# Nanobody substitutions against a DUF6916 family protein

The target is a DUF6916 family protein from Sphingorhabdus sp., possibly a single domain of it.

Target sequence: MSDSEIPFRPMLLEEFTPLLGRVFSADCEPKAAEISLVEAYPLRENAYANRPPFMLIFHSSPEVFLVEGVYVLRCANWGPDRIAIAPIMAPANGMPGQYYQAVFS

Starting nanobody, numbered sequentially rather than by an antibody scheme: QVQLQESGGGLVQAGGSLRLSCAASGNTDSIYSMGWYRQAPGKEREFVAAITWDGSTNYADSVKGRFTISRDNAKNTVYLQMNSLKPEDTAVYYCASGLFFYWGQGTQVTVSS

Predicted starting complex, target first:
């Protein structure tokens, strides 16, 4: 199945907690980028949510820069699946590089 | 600010065991995951193990079955039980919270053959 035929699907935090620390491959040009899953946590739930909301944080080396967008990610036996990510500011005193968030609400 | 302090490193014979500890202090409200990385001389830092707030664990293939990560949420402390140690486990071991957000100073583990 080509990357453009991968449908969006609902995801749960529990898919990602076993992958903490792993490197994901993000399909992009000119070659796939490597981003590491460095945090995965629940967000504040409310009565109107269709699923428990959560956050993923990814990190990459400084030479990798992904613009906000939807990427096909792969990691070991997980994926390929579509995830929307957006760049965020690096935390103070954090590892140098680029950081990204994926919010699931 | 979060501060991480590792302890428990040392010199041990191959086949032996060590238990590393990492205590987190400061503003720990946003700590959901903790883990361990290691760096041997002349090598890149590599992932060892991680544990999430819900107790889910993940291990590098090289340590599965020999190392066990655990967490005491009341003490904001994570432990790495290292069994069946091999000389290739020799490295500085770093505790991390948010895996790349906060890091400790490291503790040396040396496994002699």
């Amino acid at each position: 199945m080509s990357d453009s035929e991968i449908p969006f699907r609902p995801m749960l935090l529990e898919e990602f907690t076993p992958l903490l620390g792993r490197v994901f491959s993000a399909d992009c040009e000119p070659k796939a980028a490597e981003i590491s899953l460095v945090e995965a946590y629940p967000l504040r739930e409310n009565a109107y949510a269709n699923r428990p909301p959560f956050m993923l944080i990814f990190h990459s080396s400084p030479e990798v820069f992904l613009v906000e967008g939807v990427y096909v990610l792969r990691c070991a036996n997980w994926g390929p699946d579509r995830i929307a990510i957006a760049p965020i500011m690096a935390p103070a005193n954090g590892m140098p590089g680029q950081y990204y968030q994926a919010v699931f609400s | 600010q979060v501060q991480l302090q590792e302890s428990g490193g040392g010199l041990v014979q191959a086949g032996g065991s060590l238990r590393l500890s990492c205590a987190a202090s400061g503003n720990t409200d946003s700590i959901y995951s903790m883990g361990w990385y290691r760096q041997a001389p002349g090598k890149e830092r590599e992932f060892v193990a991680a544990i999430t707030w819900d107790g889910s664990t993940n291990y590098a293939d090289s340590v599965k079955g020999r190392f066990t990560i655990s967490r005491d949420n009341a003490k904001n402390t994570v432990y790495l039980q290292m069994n069946s140690l091999k000389p290739e486990d020799t490295a500085v071991y770093y505790c991390a919270s948010g895996l790349f957000f906060y890091w400790g100073q490291g503790t040396q583990v040396t496994v002699s053959s």

All structures and binding outcomes here are computed predictions, and none has been measured in an experiment.

## Round 1: Y59N

Y59N, in CDR2, leaves predicted binding about the same. The tyrosine only grazes target R22, while the asparagine has a backbone hydrogen bond to it, and binder L99 gains contact with target I57. These additions bring no clear benefit, so the starting design remains the incumbent, the best design so far.

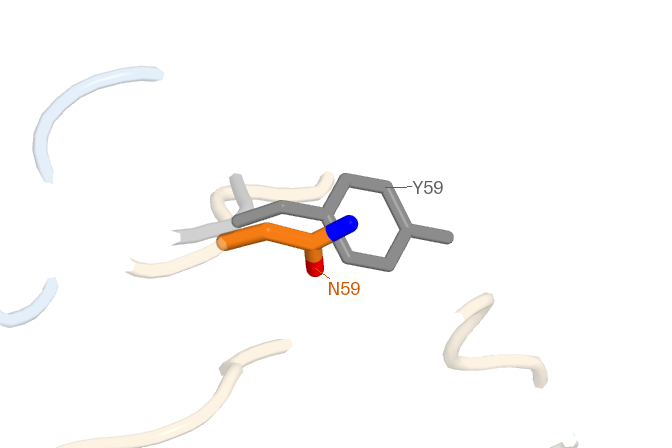
Y59N, with the old side chain gray and the new one orange; target residues, blue in the close-ups, are too distant to appear here. These views use one predicted model apiece and draw its polar contacts as dashes; only those that persist from model to model count as bonds in the text.

## Round 2: S56R

S56R, also in CDR2, is predicted to make little difference to binding. The serine both hydrogen-bonds to and rests against target T17. Arginine keeps a hydrogen bond but gives up the packing, and binder N58 stops packing against target R22. The longer, charged side chain is not kept.

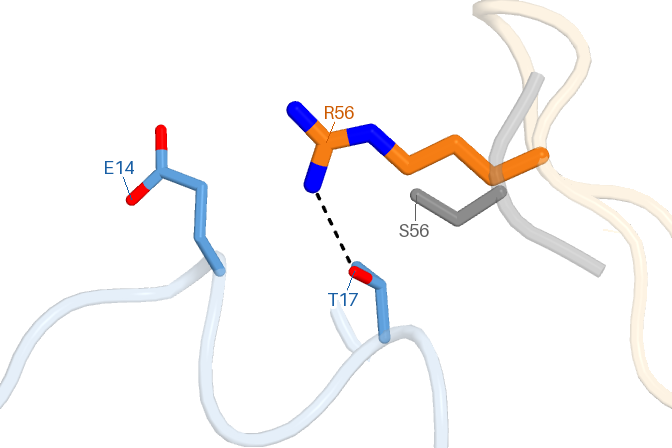
S56R with target E14 and T17.

## Round 3: L99I

Predicted binding holds level with L99I in CDR3. The leucine lies against the target's hydrophobic L20 and V38, whereas isoleucine, which branches closer to the backbone, meets E39 and Y41. One set of contacts seems to compensate for the other, and the incumbent stands.

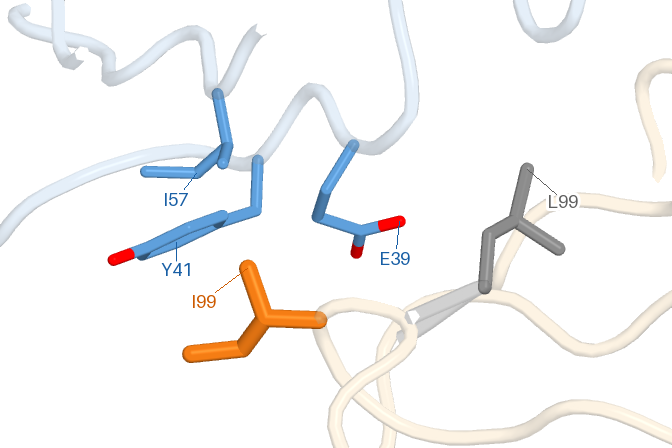
L99I with target E39, Y41 and I57, the old binder superimposed on the new pose.

## Round 4: F101L

F101L neither improves nor impairs predicted binding appreciably. This CDR3 phenylalanine sits against target P91 and Y99, and the smaller leucine retains only P91. An aromatic ring appears dispensable here, but removing it gains nothing, so F101 stays.

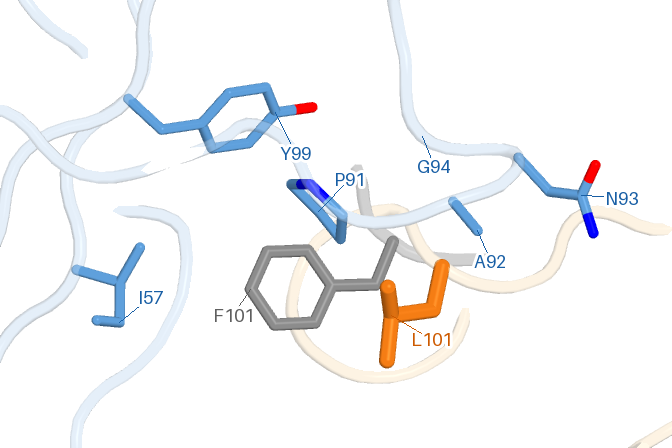
F101L with target I57, P91, A92, N93, G94 and Y99.

## Round 5: L99Y

With L99Y, binding is again predicted to be much the same. The tyrosine trades target L20 and V38 for the aromatic Y41. Binder F47 picks up L20, while S56 loses its packing with target T17 and F100 loses target V38. The contacts are redistributed without evident profit, and leucine is retained.

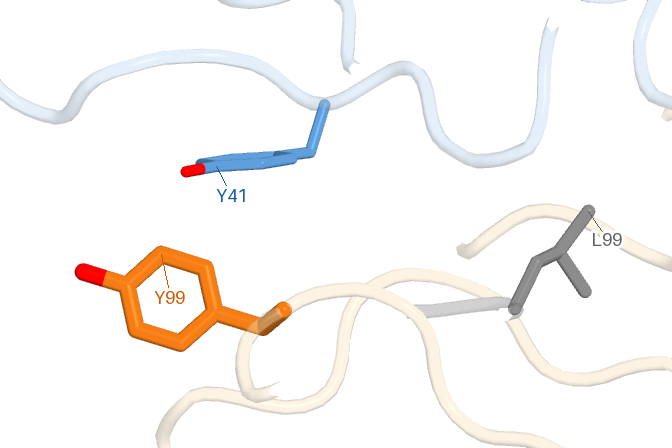
L99Y with target Y41, the old binder overlaid on the new pose.

## Round 6: F101M

F101M has no clear effect on predicted binding. The flexible methionine reaches target V38 in place of the ring's partners, P91 and Y99. Taken with F101L, this suggests that the position accepts nonpolar side chains of several shapes. The incumbent is unchanged.

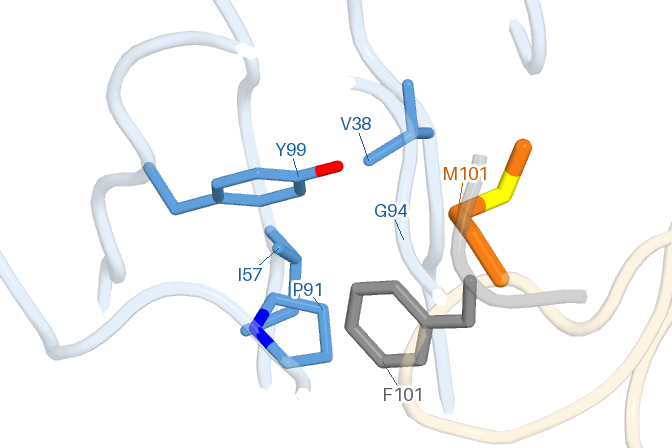
F101M with target V38, I57, P91, G94 and Y99.

## Round 7: I51R

The CDR2 substitution I51R is predicted to be neutral for binding. Neither side chain makes lasting contact with the target, which may be why so different a residue is tolerated. Nearby, binder T52 gains contact with target L20 and binder D54 hydrogen-bonds to target T17, but the variant is not carried forward.

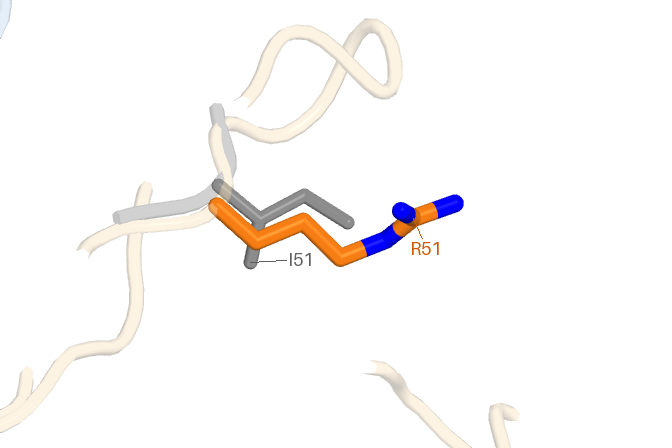
I51R, with no target residue near enough to be shown.

## Round 8: N58E

N58E is predicted to impair binding. In the incumbent, this CDR2 asparagine nestles against target P18 and R22 and hydrogen-bonds to both R22 and the backbone of L20. The variant cannot be placed reliably on the target, so its contacts are unknown.

Glutamate might seem a natural partner for R22, but it is longer than asparagine and its side chain cannot donate a hydrogen bond. It probably fits this network poorly. N58 stays.

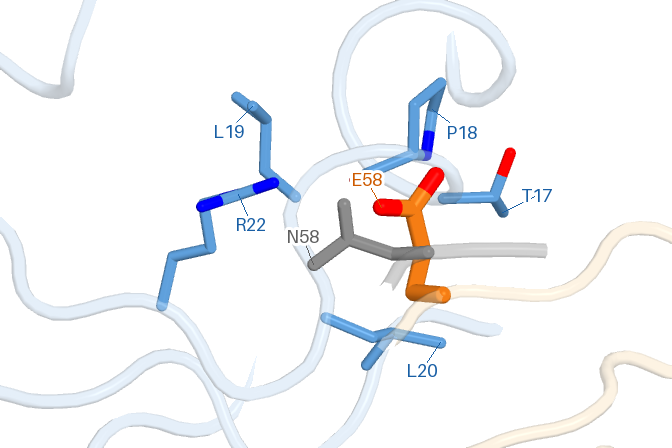
N58E with target T17, P18, L19, L20 and R22.

## Round 9: S56P

Little changes in predicted binding with S56P. Proline has no hydroxyl and merely brushes target T17, where serine offers both a hydrogen bond and packing. That bond therefore looks inessential, although the incumbent keeps its serine.

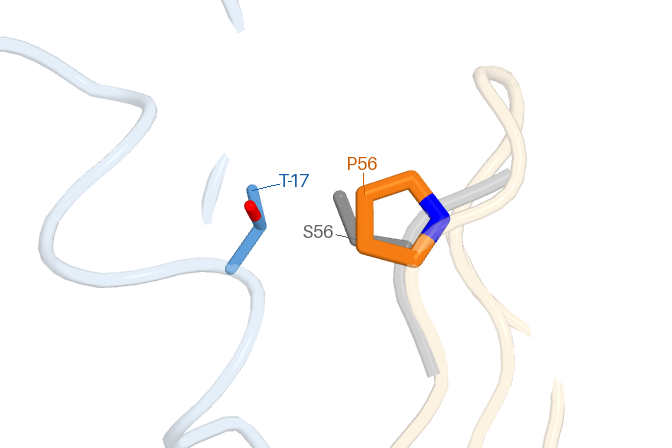
S56P with target T17.

## Round 10: G98L

G98L, in CDR3, is predicted to impair binding and is dropped. The glycine lies just within reach of target V38 and E39, and the leucine variant yields no trustworthy pose. A bulky side chain may crowd this target strand, or the loop may need backbone angles that glycine adopts more easily.

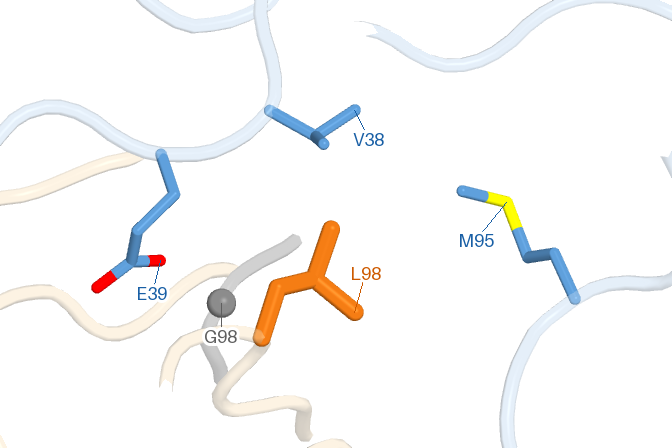
G98L with target V38, E39 and M95.

## Round 11: W53R

W53R is predicted to improve binding and becomes the incumbent. The CDR2 tryptophan leans on target P42, while the arginine has no persistent partner. Elsewhere, binder F47 gains target L20, N58 adds a hydrogen bond to the backbone of target P18, and S56 loses its packing with target T17.

Removing the large ring may let the binder settle differently, but the contacts do not establish the cause of the gain.

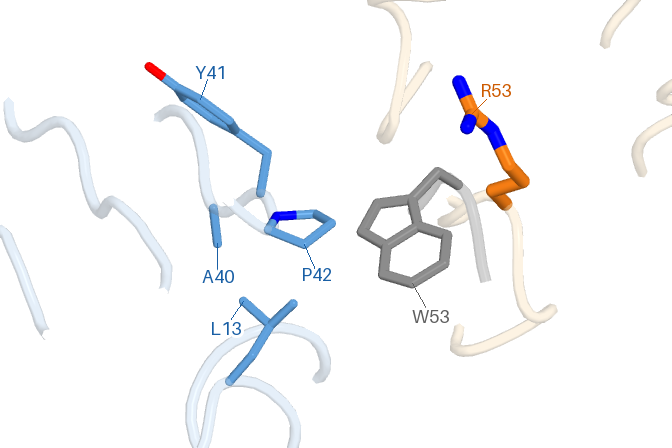
W53R with target L13, A40, Y41 and P42.

## Round 12: F100V

Added to W53R, F100V leaves predicted binding essentially level. In the new incumbent, this CDR3 phenylalanine only skims target P91 and N93. Valine fits against target V38 and Y99 and forms a backbone-to-backbone hydrogen bond with M95.

Binder L99 moves from target Y41, its partner in the incumbent, back to L20 and V38, and N58 loses its bond to target P18. The gains and losses may cancel, and F100 is kept.

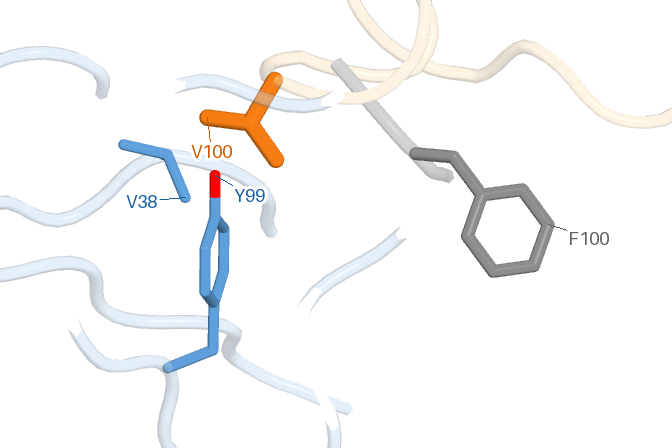
F100V with target V38 and Y99, the old binder superimposed on the new pose.

## Round 13: S56V

S56V is predicted to bind about as well as the incumbent. Valine exchanges serine's hydrogen bond to target T17 for nonpolar contact with T17 and P18. Arginine, proline and valine have all been tolerated here, suggesting a permissive position. Serine remains.

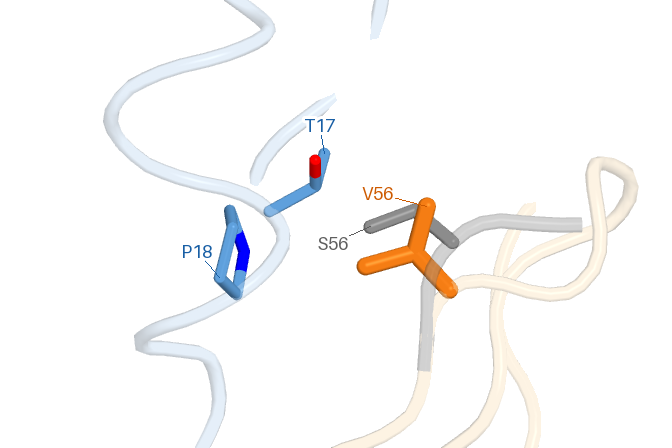
S56V with target T17 and P18.

## Round 14: S33P

S33P, in CDR1, is predicted to impair binding severely. The serine hydrogen-bonds to target E39, and no dependable pose emerges for the variant. Proline removes both the hydroxyl and the backbone NH, either of which can donate a hydrogen bond, and it also constrains the backbone. Any of these could account for the loss, and S33 stays.

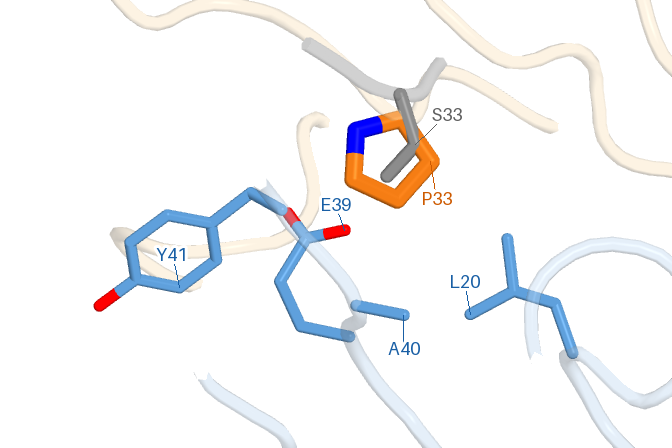
S33P with target L20, E39, A40 and Y41, the variant overlaid on the earlier design's pose.

## Round 15: G98I

Predicted binding falls sharply with G98I. The incumbent's glycine makes only glancing contact with target E39, and the isoleucine variant's placement is too uncertain to interpret. As with leucine, lack of room or loss of backbone freedom is a plausible cause. Glycine is retained, showing how a residue with little direct contact can still matter.

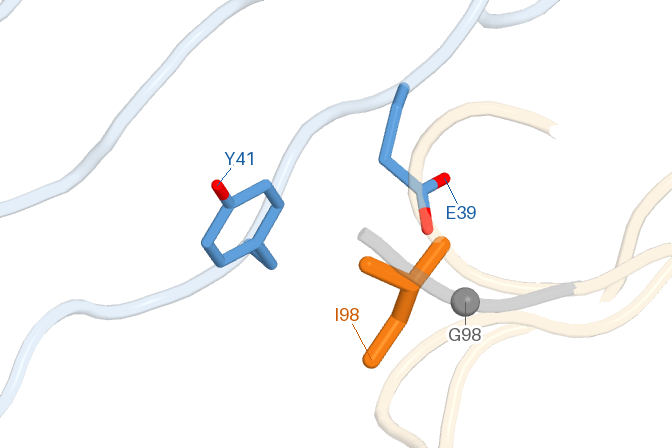
G98I with target E39 and Y41.

## Round 16: T52S

T52S, in CDR2, is predicted to improve binding greatly and joins W53R in the incumbent. Threonine and serine both sit against target T17, so the contact changes lie elsewhere. Binder D54 now touches and hydrogen-bonds to T17, and S56 regains its packing there. N58 loses its bond to target P18, and L99 leaves target Y41.

Removing a methyl group may let CDR2 close more snugly around T17. The D54 hydrogen bond is unlikely to be the whole explanation, since it also appears with I51R without benefit.

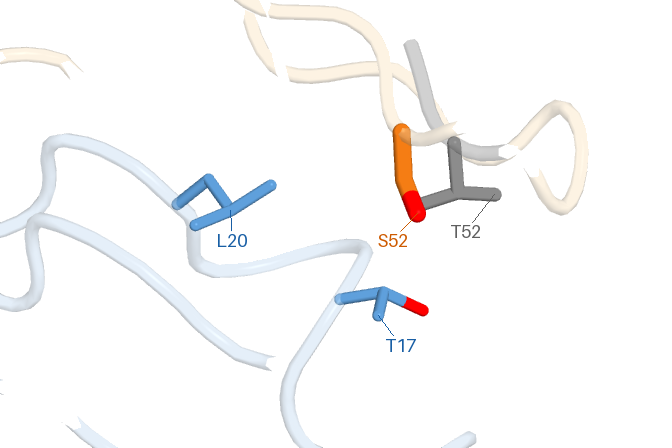
T52S with target T17 and L20.

## The resulting design

The best design overall carries T52S and W53R. It is predicted to bind far better than the starting nanobody, and its modelled interface is moderately confident.

Final sequence: QVQLQESGGGLVQAGGSLRLSCAASGNTDSIYSMGWYRQAPGKEREFVAAISRDGSTNYADSVKGRFTISRDNAKNTVYLQMNSLKPEDTAVYYCASGLFFYWGQGTQVTVSS

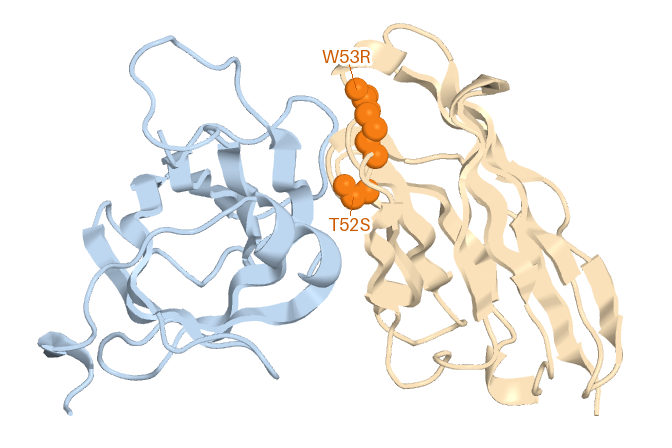
The whole final complex, with the target pale blue, the binder pale orange and the side chains that differ from the start as orange spheres.

## What this target wants from a binder

Around target T17 and P18, the predictions favor a compact, polar CDR2, with binder S52, D54 and S56 gathered on T17. Serine is preferred to threonine at 52, tested only alongside R53, while 56 is forgiving. Arginine does better than tryptophan at 53, although no salt bridge explains this.

The polar anchors appear to be binder N58, which hydrogen-bonds to target R22 and the L20 backbone, and binder S33, which bonds to target E39. Both positions seem to need a short side chain able to donate a hydrogen bond, though only one alternative was tried at each.

CDR3 supplies much of the nonpolar contact. Binder L99 covers target L20 and V38, F100 meets V38, H59, M95 and Y99, and F101 meets I57, P91 and Y99. Backbone hydrogen bonds also join binder L99 to target V38 and binder F100 to target M95. Other largely hydrophobic side chains are tolerated at 99 to 101, with no predicted gain. Untested binder aromatics complete the interface: Y32 against target Y41 and P42, F47 against L20 and G21, and W103 against M95.

The predictions favor keeping glycine at binder position 98 and avoiding bulky side chains there, along with proline at 33 and glutamate at 58.